Nanobody edits against a Fusobacterium PRD domain-containing protein

Target sequence: MKELLKDVQTRLKMSDEEFDMYLPDAEHTTKILKEEKIEFLPDFKLVFYAHMISLAKRLKEDIALDCGDDCPEDEVEREAIEVSEKIIIPLAEKYKRDLNRMEIVLAAIQLQLAMEMQKEN

Starting nanobody, numbered sequentially along the chain: QVQLVESGGGLVQAGGSLRLSCVVSGSVSFVFSMGWYRQAPGKQRELVAAIYYFDVPRYVDSVKGRFTISKDNAKKTVYLQMNSLKPEDTADYFCNLRKGPREDNHVWGQGTQVTVSS

Folding the sequences together gives this model.
């Protein structure tokens, strides 16, 4: 985990000080993934944690992603949406932001891929 | 509506190389992944390689190190470079586009035959 988080910090080009602010959010994410028994292959894990730290930063900075008219909500199964909500709703509450549907869907897409890959093994 | 057109298949000697191309035409709002599947006679269609929208590739173990998937977004094209080809690579190769991670969101090309002679 520590080695992965260093790679995430490098990918995001964050200072130690900035990245340390989001470590609790990474720990929260890890807790939910463990409870839901979701495992990522290494390269996919790096991308997912990079996404979740970027999401936490967008919440802190009050930056909303905009899907316009083409939100891919119909492309994701309910199970993956539910896991995404378990991760993201507490983060939105922590940063005092409204829930952003695009954030839920984008994280759910990667979660569903991880679930699909686990079933193939 | 989106369509996929494959090219680059053919007959090649074992140890040789081929490069498959797949051109995407039409429009699609979100591309989750593009990739290649193959189907040998009497076998089920299987994933060969995929590249996801976050630029991570995936390969089936039997082609790892020999095949390389890549994409050119400007040309709306995905490529499969196949090196060190073996007779067991003989199959119909199908370009695939997924609109999302749901199992029913696949778009298929017509296929291109690859035959590797011993």
């Amino acid at each position: 985990m520590k080695e992965l988080l260093k790679d995430v910090q490098t990918r995001l080009k964050m200072s130690d000080e900035e990245f340390d602010m989001y470590l609790p959010d990474a720990e929260h994410t890890t807790k939910i993934l463990k409870e839901e028994k979701i495992e990522f292959l290494p390269d996919f894990k790096l991308v997912f944690y990079a996404h979740m730290i970027s999401l936490a930063k967008r919440l802190k900075e009050d930056i909303a992603l905009d899907c316009g008219d083409d939100c891919p909500e119909d492309e994701v199964e309910r199970e993956a949406i539910e896991v995404s909500e378990k991760i993201i709703i507490p983060l939105a509450e922590k940063y005092k932001r409204d829930l952003n549907r695009m954030e839920i869907v984008l994280a759910a897409i990667q979660l569903q891929l991880a679930m699909e890959m686990q079933k193939e093994n | 509506q989106v369509q996929l057109v494959e090219s680059g298949g053919g007959l090649v000697q074992a140890g040789g190389s081929l490069r498959l191309s797949c051109v995407v035409s039409g429009s699609v709002s979100f591309v989750f992944s593009m990739g290649w599947y193959r189907q040998a006679p009497g076998k089920q269609r299987e994933l060969v390689a995929a590249i996801y929208y976050f630029d991570v590739p995936r390969y089936v173990d039997s082609v790892k190190g020999r095949f390389t998937i890549s994409k050119d977004n400007a040309k709306k094209t995905v490529y499969l470079q196949m090196n060190s080809l073996k007779p067991e690579d003989t199959a119909d190769y199908f370009c695939n586009l997924r609109k999302g991670p749901r199992e029913d969101n696949h778009v298929w090309g017509q296929g291109t035959q690859v035959t590797v002679s011993s």

All structures and outcomes here are computed, not measured, with each effect judged by comparing predicted interfaces.

Candidate 1. The edit is phenylalanine 32 to leucine in the binder's CDR1, where the ring rests on target helix residues Ile109 and Leu113. The predicted outcome is a large gain of affinity, making this the current lead. Leu32 keeps only Leu113. Binder Tyr53 also leaves Ile109, while binder Arg102 gains a hydrogen bond to the backbone of target Asp74. A smaller hydrophobic side chain may fit more comfortably here.

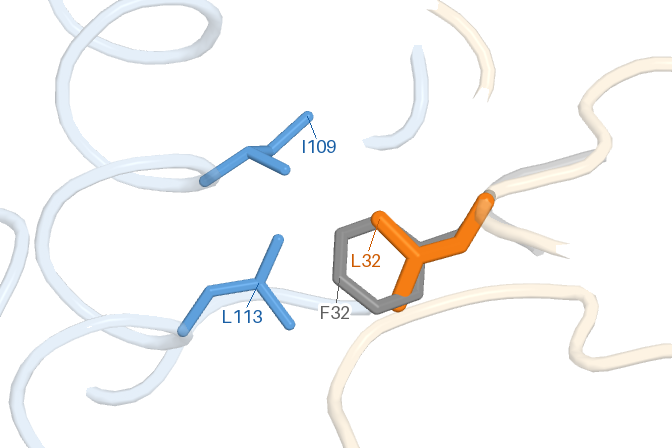
Phenylalanine 32 to leucine, with the old side chain gray, the new one orange, and target Ile109 and Leu113 blue. Here and below, any dashes link polar atoms that lie close in one sampled model; a bond that most other predictions lack is treated as absent in the text.

Candidate 2. In CDR2, the edit is tyrosine 52 to asparagine, replacing a ring that lies against target Phe44, Leu113 and Met117. The variant is modelled as a severely compromised binder relative to the current lead. No reliable pose emerges. A short, polar amide is probably poor cover for these three hydrophobic helix residues.

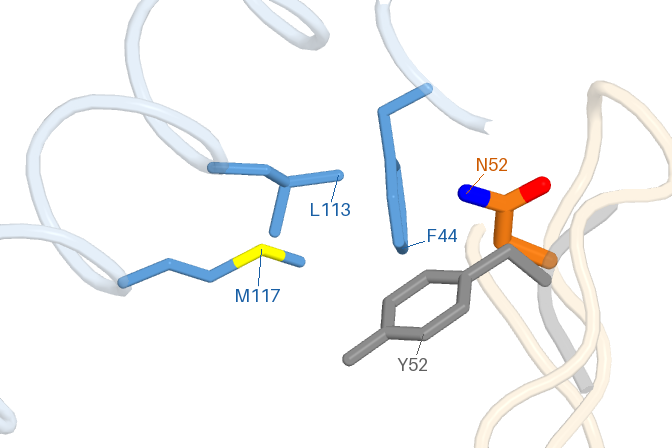
Tyrosine 52 to asparagine, with target Phe44, Leu113 and Met117.

Candidate 3. Tyrosine 52 to isoleucine puts a branched aliphatic group in place of the ring on target Phe44, Leu113 and Met117. The edit is predicted to be highly unfavorable for binding and is dropped. The pose is again uncertain. Hydrophobicity alone seems insufficient without the ring's reach and flat face.

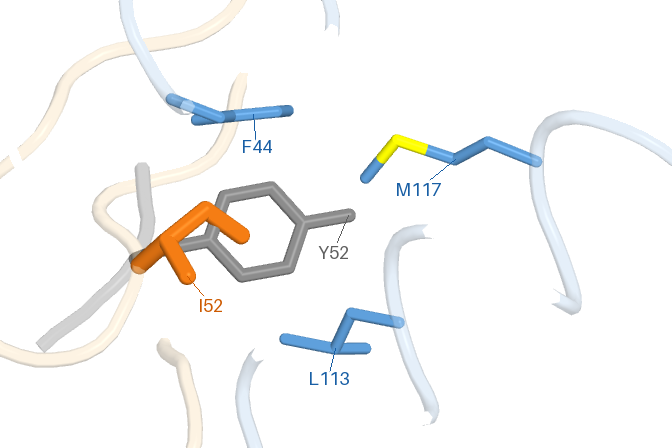
Tyrosine 52 to isoleucine, with target Phe44, Leu113 and Met117.

Candidate 4. The edit is arginine 58 to lysine in CDR2, where the arginine touches target Met117 and forms a salt bridge with Glu120. The variant is expected to bind about as strongly as the current lead, which stays. Lys58 keeps the salt bridge but loses Met117, suggesting that charge matters more than that packing.

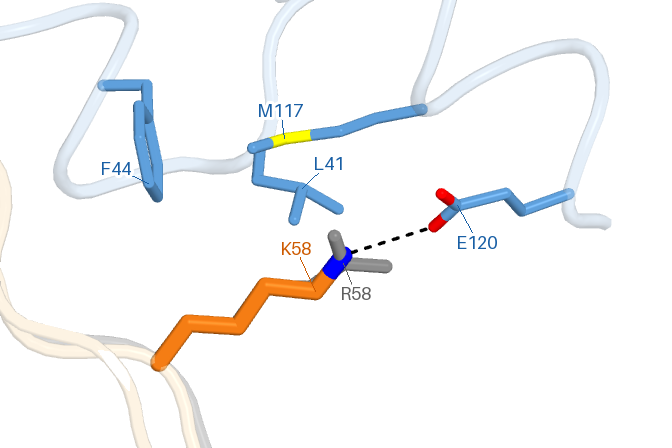
Arginine 58 to lysine, with target Leu41, Phe44, Met117 and Glu120.

Candidate 5. Asparagine 105 to serine shortens a CDR3 side chain that hydrogen-bonds to target Glu75. The modelled complex holds about as tightly as the current lead, and asparagine is retained. Ser105 only grazes Glu75, so the hydrogen bond appears to contribute little.

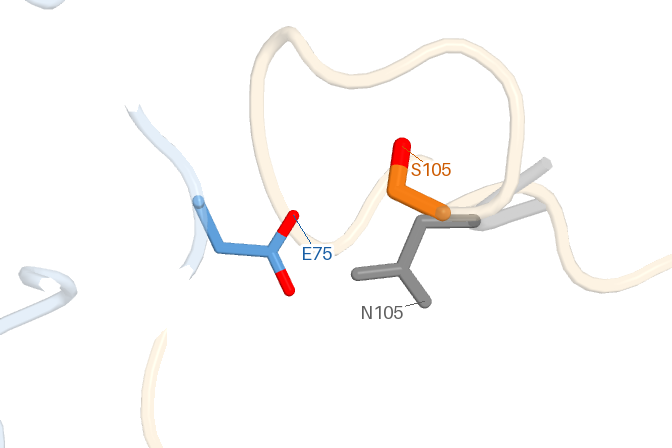
Asparagine 105 to serine, with target Glu75.

Candidate 6. Phenylalanine 30 to tyrosine adds a hydroxyl to a CDR1 ring that sits against target Ile109 and the loop residue Pro72. The prediction is a large loss of affinity, and the edit is set aside. Tyr30 keeps Ile109 but loses Pro72, and binder Phe54 loses target Phe44 and Leu113. The hydroxyl may be hard to accommodate without shifting the binder.

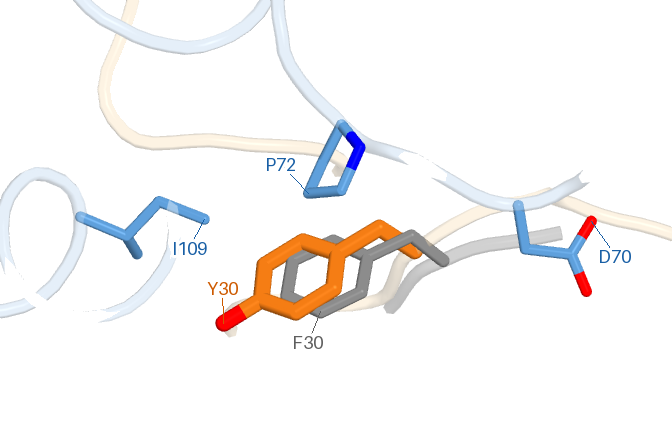
Phenylalanine 30 to tyrosine, with target Asp70, Pro72 and Ile109.

Candidate 7. The edit is valine 56 to proline in CDR2, where valine meets target Asp43, Phe44 and Val47 on a helix. In the model, this is a much poorer binder than the current lead. Its placement on the target is unresolved. Proline restricts the backbone and removes an amide hydrogen, which could distort the loop.

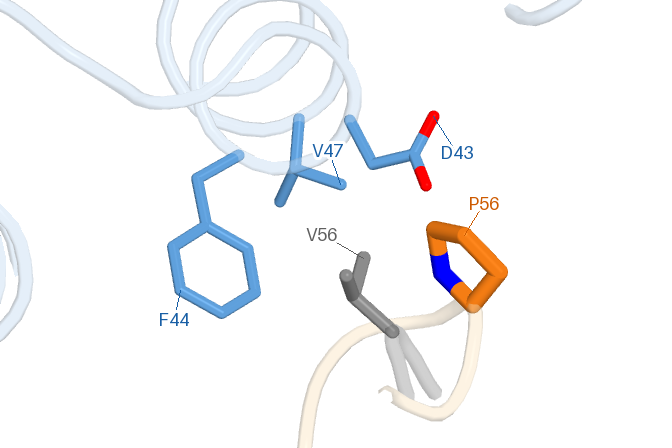
Valine 56 to proline, with target Asp43, Phe44 and Val47.

Candidate 8. Proline 101 to phenylalanine enlarges a CDR3 residue that contacts target Glu75 and Gln112. The edit is computed to favor binding and joins Leu32 in the current lead. Phe101 lies against Ile109, Gln112 and Leu113, plausibly burying more hydrophobic helix surface. Binder Tyr53 regains Ile109 and Arg58 reaches Phe44, while Ser29 loses target Asp70 and Phe54 loses Phe44 and Leu113.

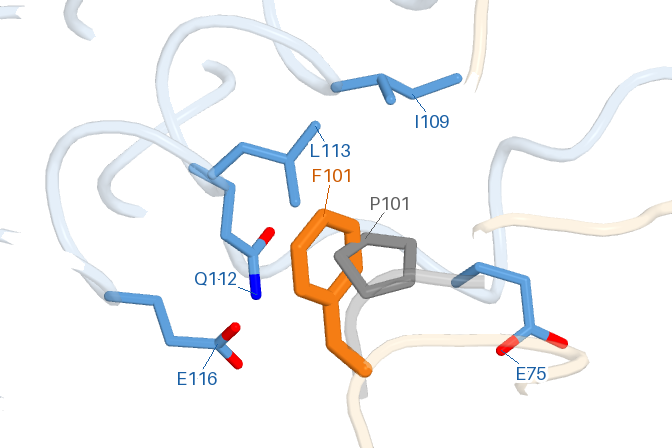
Proline 101 to phenylalanine, with target Glu75, Ile109, Gln112, Leu113 and Glu116.

Candidate 9. Phenylalanine 101 to serine substitutes a small polar group for the ring on target Ile109, Gln112 and Leu113. The variant is expected to bind less strongly than the current lead, so phenylalanine stays. Ser101 keeps Gln112 and hydrogen-bonds to the Glu75 backbone, and binder Arg102 settles against Glu75 and Glu77. These gains apparently do not replace the lost hydrophobic packing, which includes that of binder Tyr53 on Ile109.

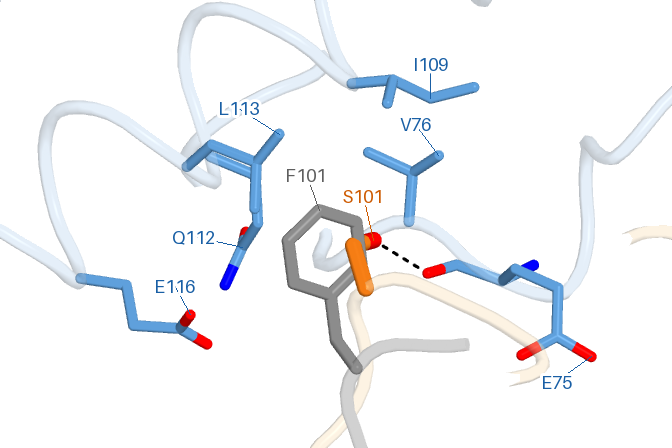
Phenylalanine 101 to serine, with target Glu75, Val76, Ile109, Gln112, Leu113 and Glu116.

Candidate 10. The edit is tyrosine 53 to aspartate in CDR2, where the ring covers target Leu106 and Ile109. The predicted complex is weaker than the current lead, and the edit is not kept. Asp53 makes no lasting contact, binder Leu32 loses Leu113, and binder Arg58 loses Phe44. A short, charged side chain likely suits this nonpolar surface poorly.

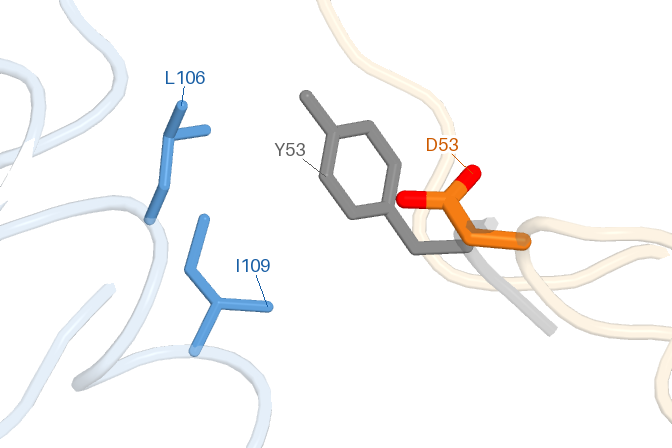
Tyrosine 53 to aspartate, with target Leu106 and Ile109.

Candidate 11. Phenylalanine 101 to methionine exchanges the ring on target Ile109, Gln112 and Leu113 for a flexible hydrophobic chain. Predicted affinity falls sharply, leaving the current lead in place. Met101 touches Glu75, Gln112 and Leu113, and binder Phe54 recovers Phe44 and Leu113, but both Met101 and binder Tyr53 miss Ile109. That gap may matter, though the contacts do not explain why methionine fares worse than serine.

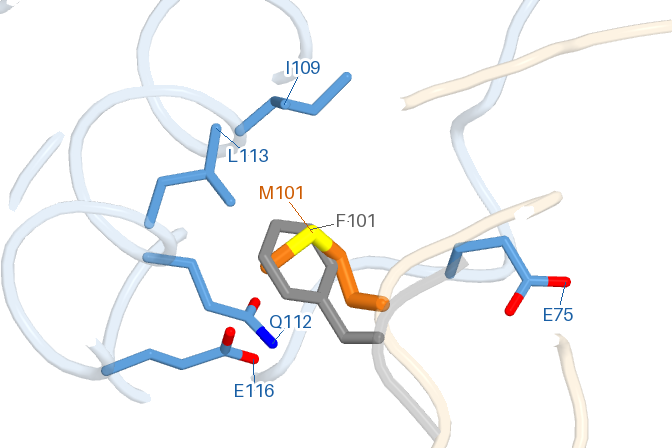
Phenylalanine 101 to methionine, with target Glu75, Ile109, Gln112, Leu113 and Glu116.

Candidate 12. Tyrosine 52 to isoleucine is now made alongside binder Phe101, with the tyrosine still on target Phe44, Leu113 and Met117. The variant is modelled as a far weaker binder than the current lead and is discarded. This time there is a pose: Ile52 touches Phe44 and Leu113 but misses Met117, while binder Phe30 gains Glu75. This supports the inference that the position needs a ring spanning all three residues.

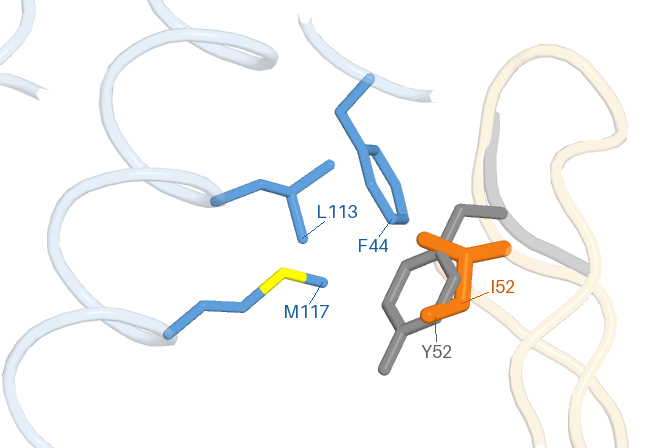
Tyrosine 52 to isoleucine, with target Phe44, Leu113 and Met117.

Candidate 13. The edit is phenylalanine 54 to glutamine in CDR2, where the ring now contacts target Val47 and Gln110. The edit is predicted to be favorable for binding, and the current lead now carries Leu32, Gln54 and Phe101. Gln54 keeps Val47, while neighboring binder Tyr53 picks up Gln110. A flexible amide may suit this partly polar spot and leave room for the tyrosine.

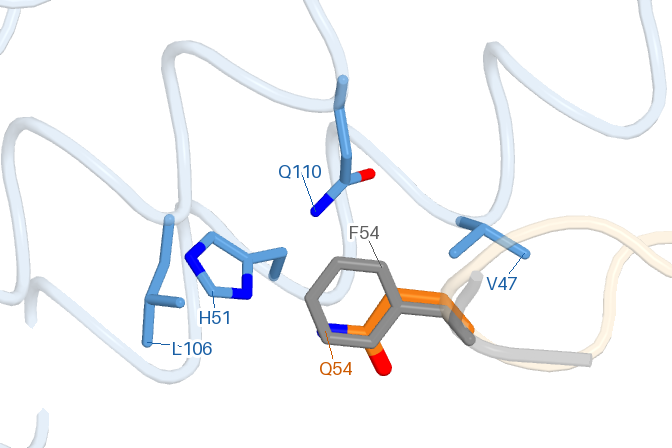
Phenylalanine 54 to glutamine, with target Val47, His51, Leu106 and Gln110.

Candidate 14. Arginine 102 to tyrosine removes a charge from a CDR3 position that by now only brushes target Glu75. The variant seems, by prediction, to bind about as strongly as the current lead, so arginine remains. Tyr102 makes only glancing contact with Asp74 and Glu77, suggesting that the position is peripheral.

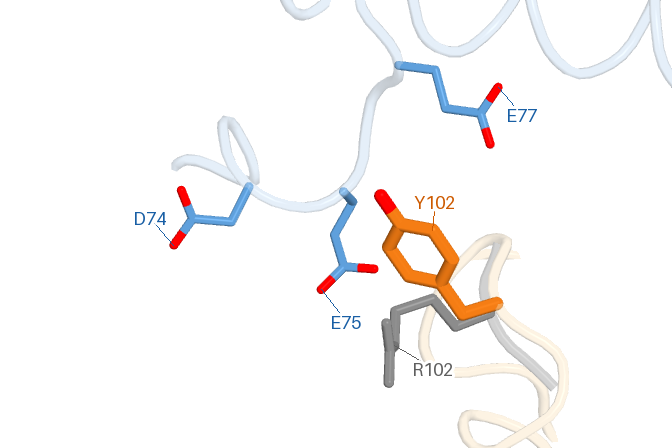
Arginine 102 to tyrosine, with target Asp74, Glu75 and Glu77.

Candidate 15. Leucine 32 to glutamine places a polar side chain where the CDR1 leucine meets target Leu113. The computed complex binds less tightly than the current lead, and leucine is kept. Gln32 still touches Leu113, so the contacts offer no explanation. Burying an amide against a hydrophobic partner may be the cost.

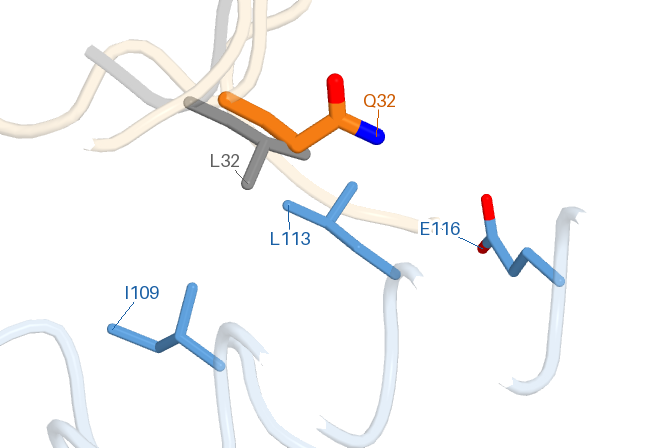
Leucine 32 to glutamine, with target Ile109, Leu113 and Glu116.

Candidate 16. The edit is phenylalanine 30 to isoleucine, replacing the CDR1 ring on target Pro72 and Ile109. The predicted outcome is a loss of affinity, and the current lead stands. Ile30 keeps both partners. Taken with the tyrosine result, this suggests a space best filled by a flat, wholly nonpolar ring.

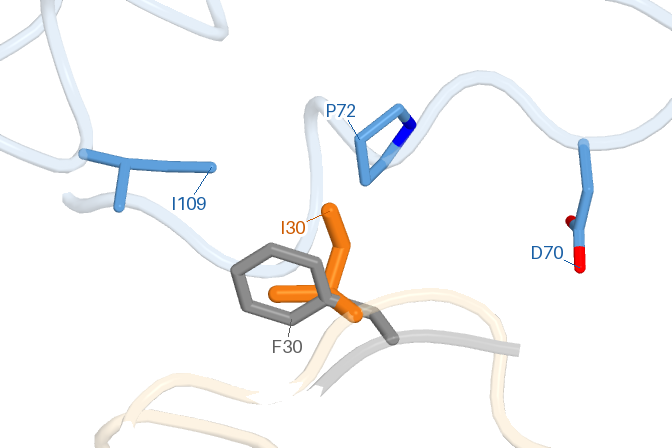
Phenylalanine 30 to isoleucine, with target Asp70, Pro72 and Ile109.

Candidate 17. Phenylalanine 101 to tyrosine adds a hydroxyl to the CDR3 ring, which now touches target Glu75, Ile109, Gln112 and Leu113. The variant is modelled as a poorer binder than the current lead and is not adopted. Tyr101 keeps the other three contacts but trades packing on Ile109 for a hydrogen bond to its backbone. As with serine and methionine, losing that packing is a plausible cause.

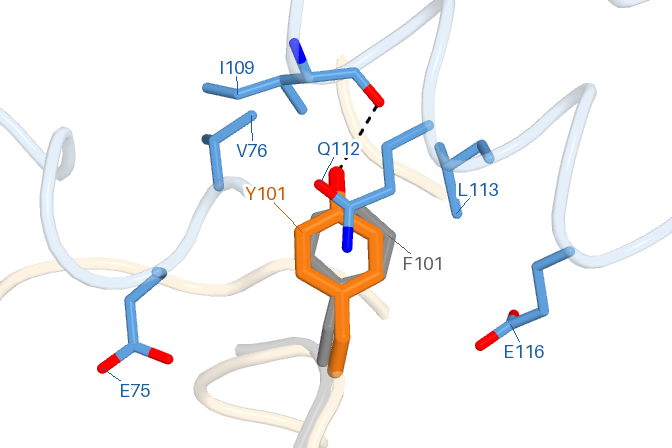
Phenylalanine 101 to tyrosine, with target Glu75, Val76, Ile109, Gln112, Leu113 and Glu116.

The best design overall is candidate 13, which combines phenylalanine 32 to leucine, phenylalanine 54 to glutamine and proline 101 to phenylalanine. Its interface is modelled with confidence, and it is predicted to bind far better than the starting nanobody.

Final sequence: QVQLVESGGGLVQAGGSLRLSCVVSGSVSFVLSMGWYRQAPGKQRELVAAIYYQDVPRYVDSVKGRFTISKDNAKKTVYLQMNSLKPEDTADYFCNLRKGFREDNHVWGQGTQVTVSS

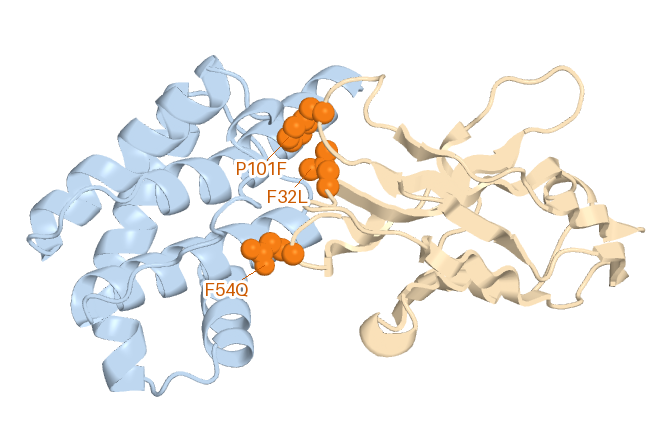
The whole final complex, with the target pale blue, the binder pale orange, and side chains that differ from the start as orange spheres.

The predictions favor a binder that covers the target's hydrophobic helix residues Phe44, Ile109, Leu113 and Met117 with well-fitted side chains. Three binder rings appear central: Tyr52 across Phe44, Leu113 and Met117, Phe30 on Pro72 and Ile109, and Phe101 on Ile109, Gln112 and Leu113. Around them, the preferred residues are leucine at 32, tyrosine at 53, glutamine at 54 and valine at 56.

The polar contacts that were varied appear more forgiving. Arginine or lysine at binder position 58 pairs with target Glu120, and the substitutions at 102 and 105 make little predicted difference. The salt bridge from binder Arg98 to target Glu116 is present in both the starting and final designs but is untested.

The predictions argue against non-aromatic replacements at binder positions 30, 52 and 101, an added hydroxyl at 30 or 101, phenylalanine or glutamine at 32, aspartate at 53 and proline at 56. At 101, they favor hydrophobic packing over new hydrogen bonds.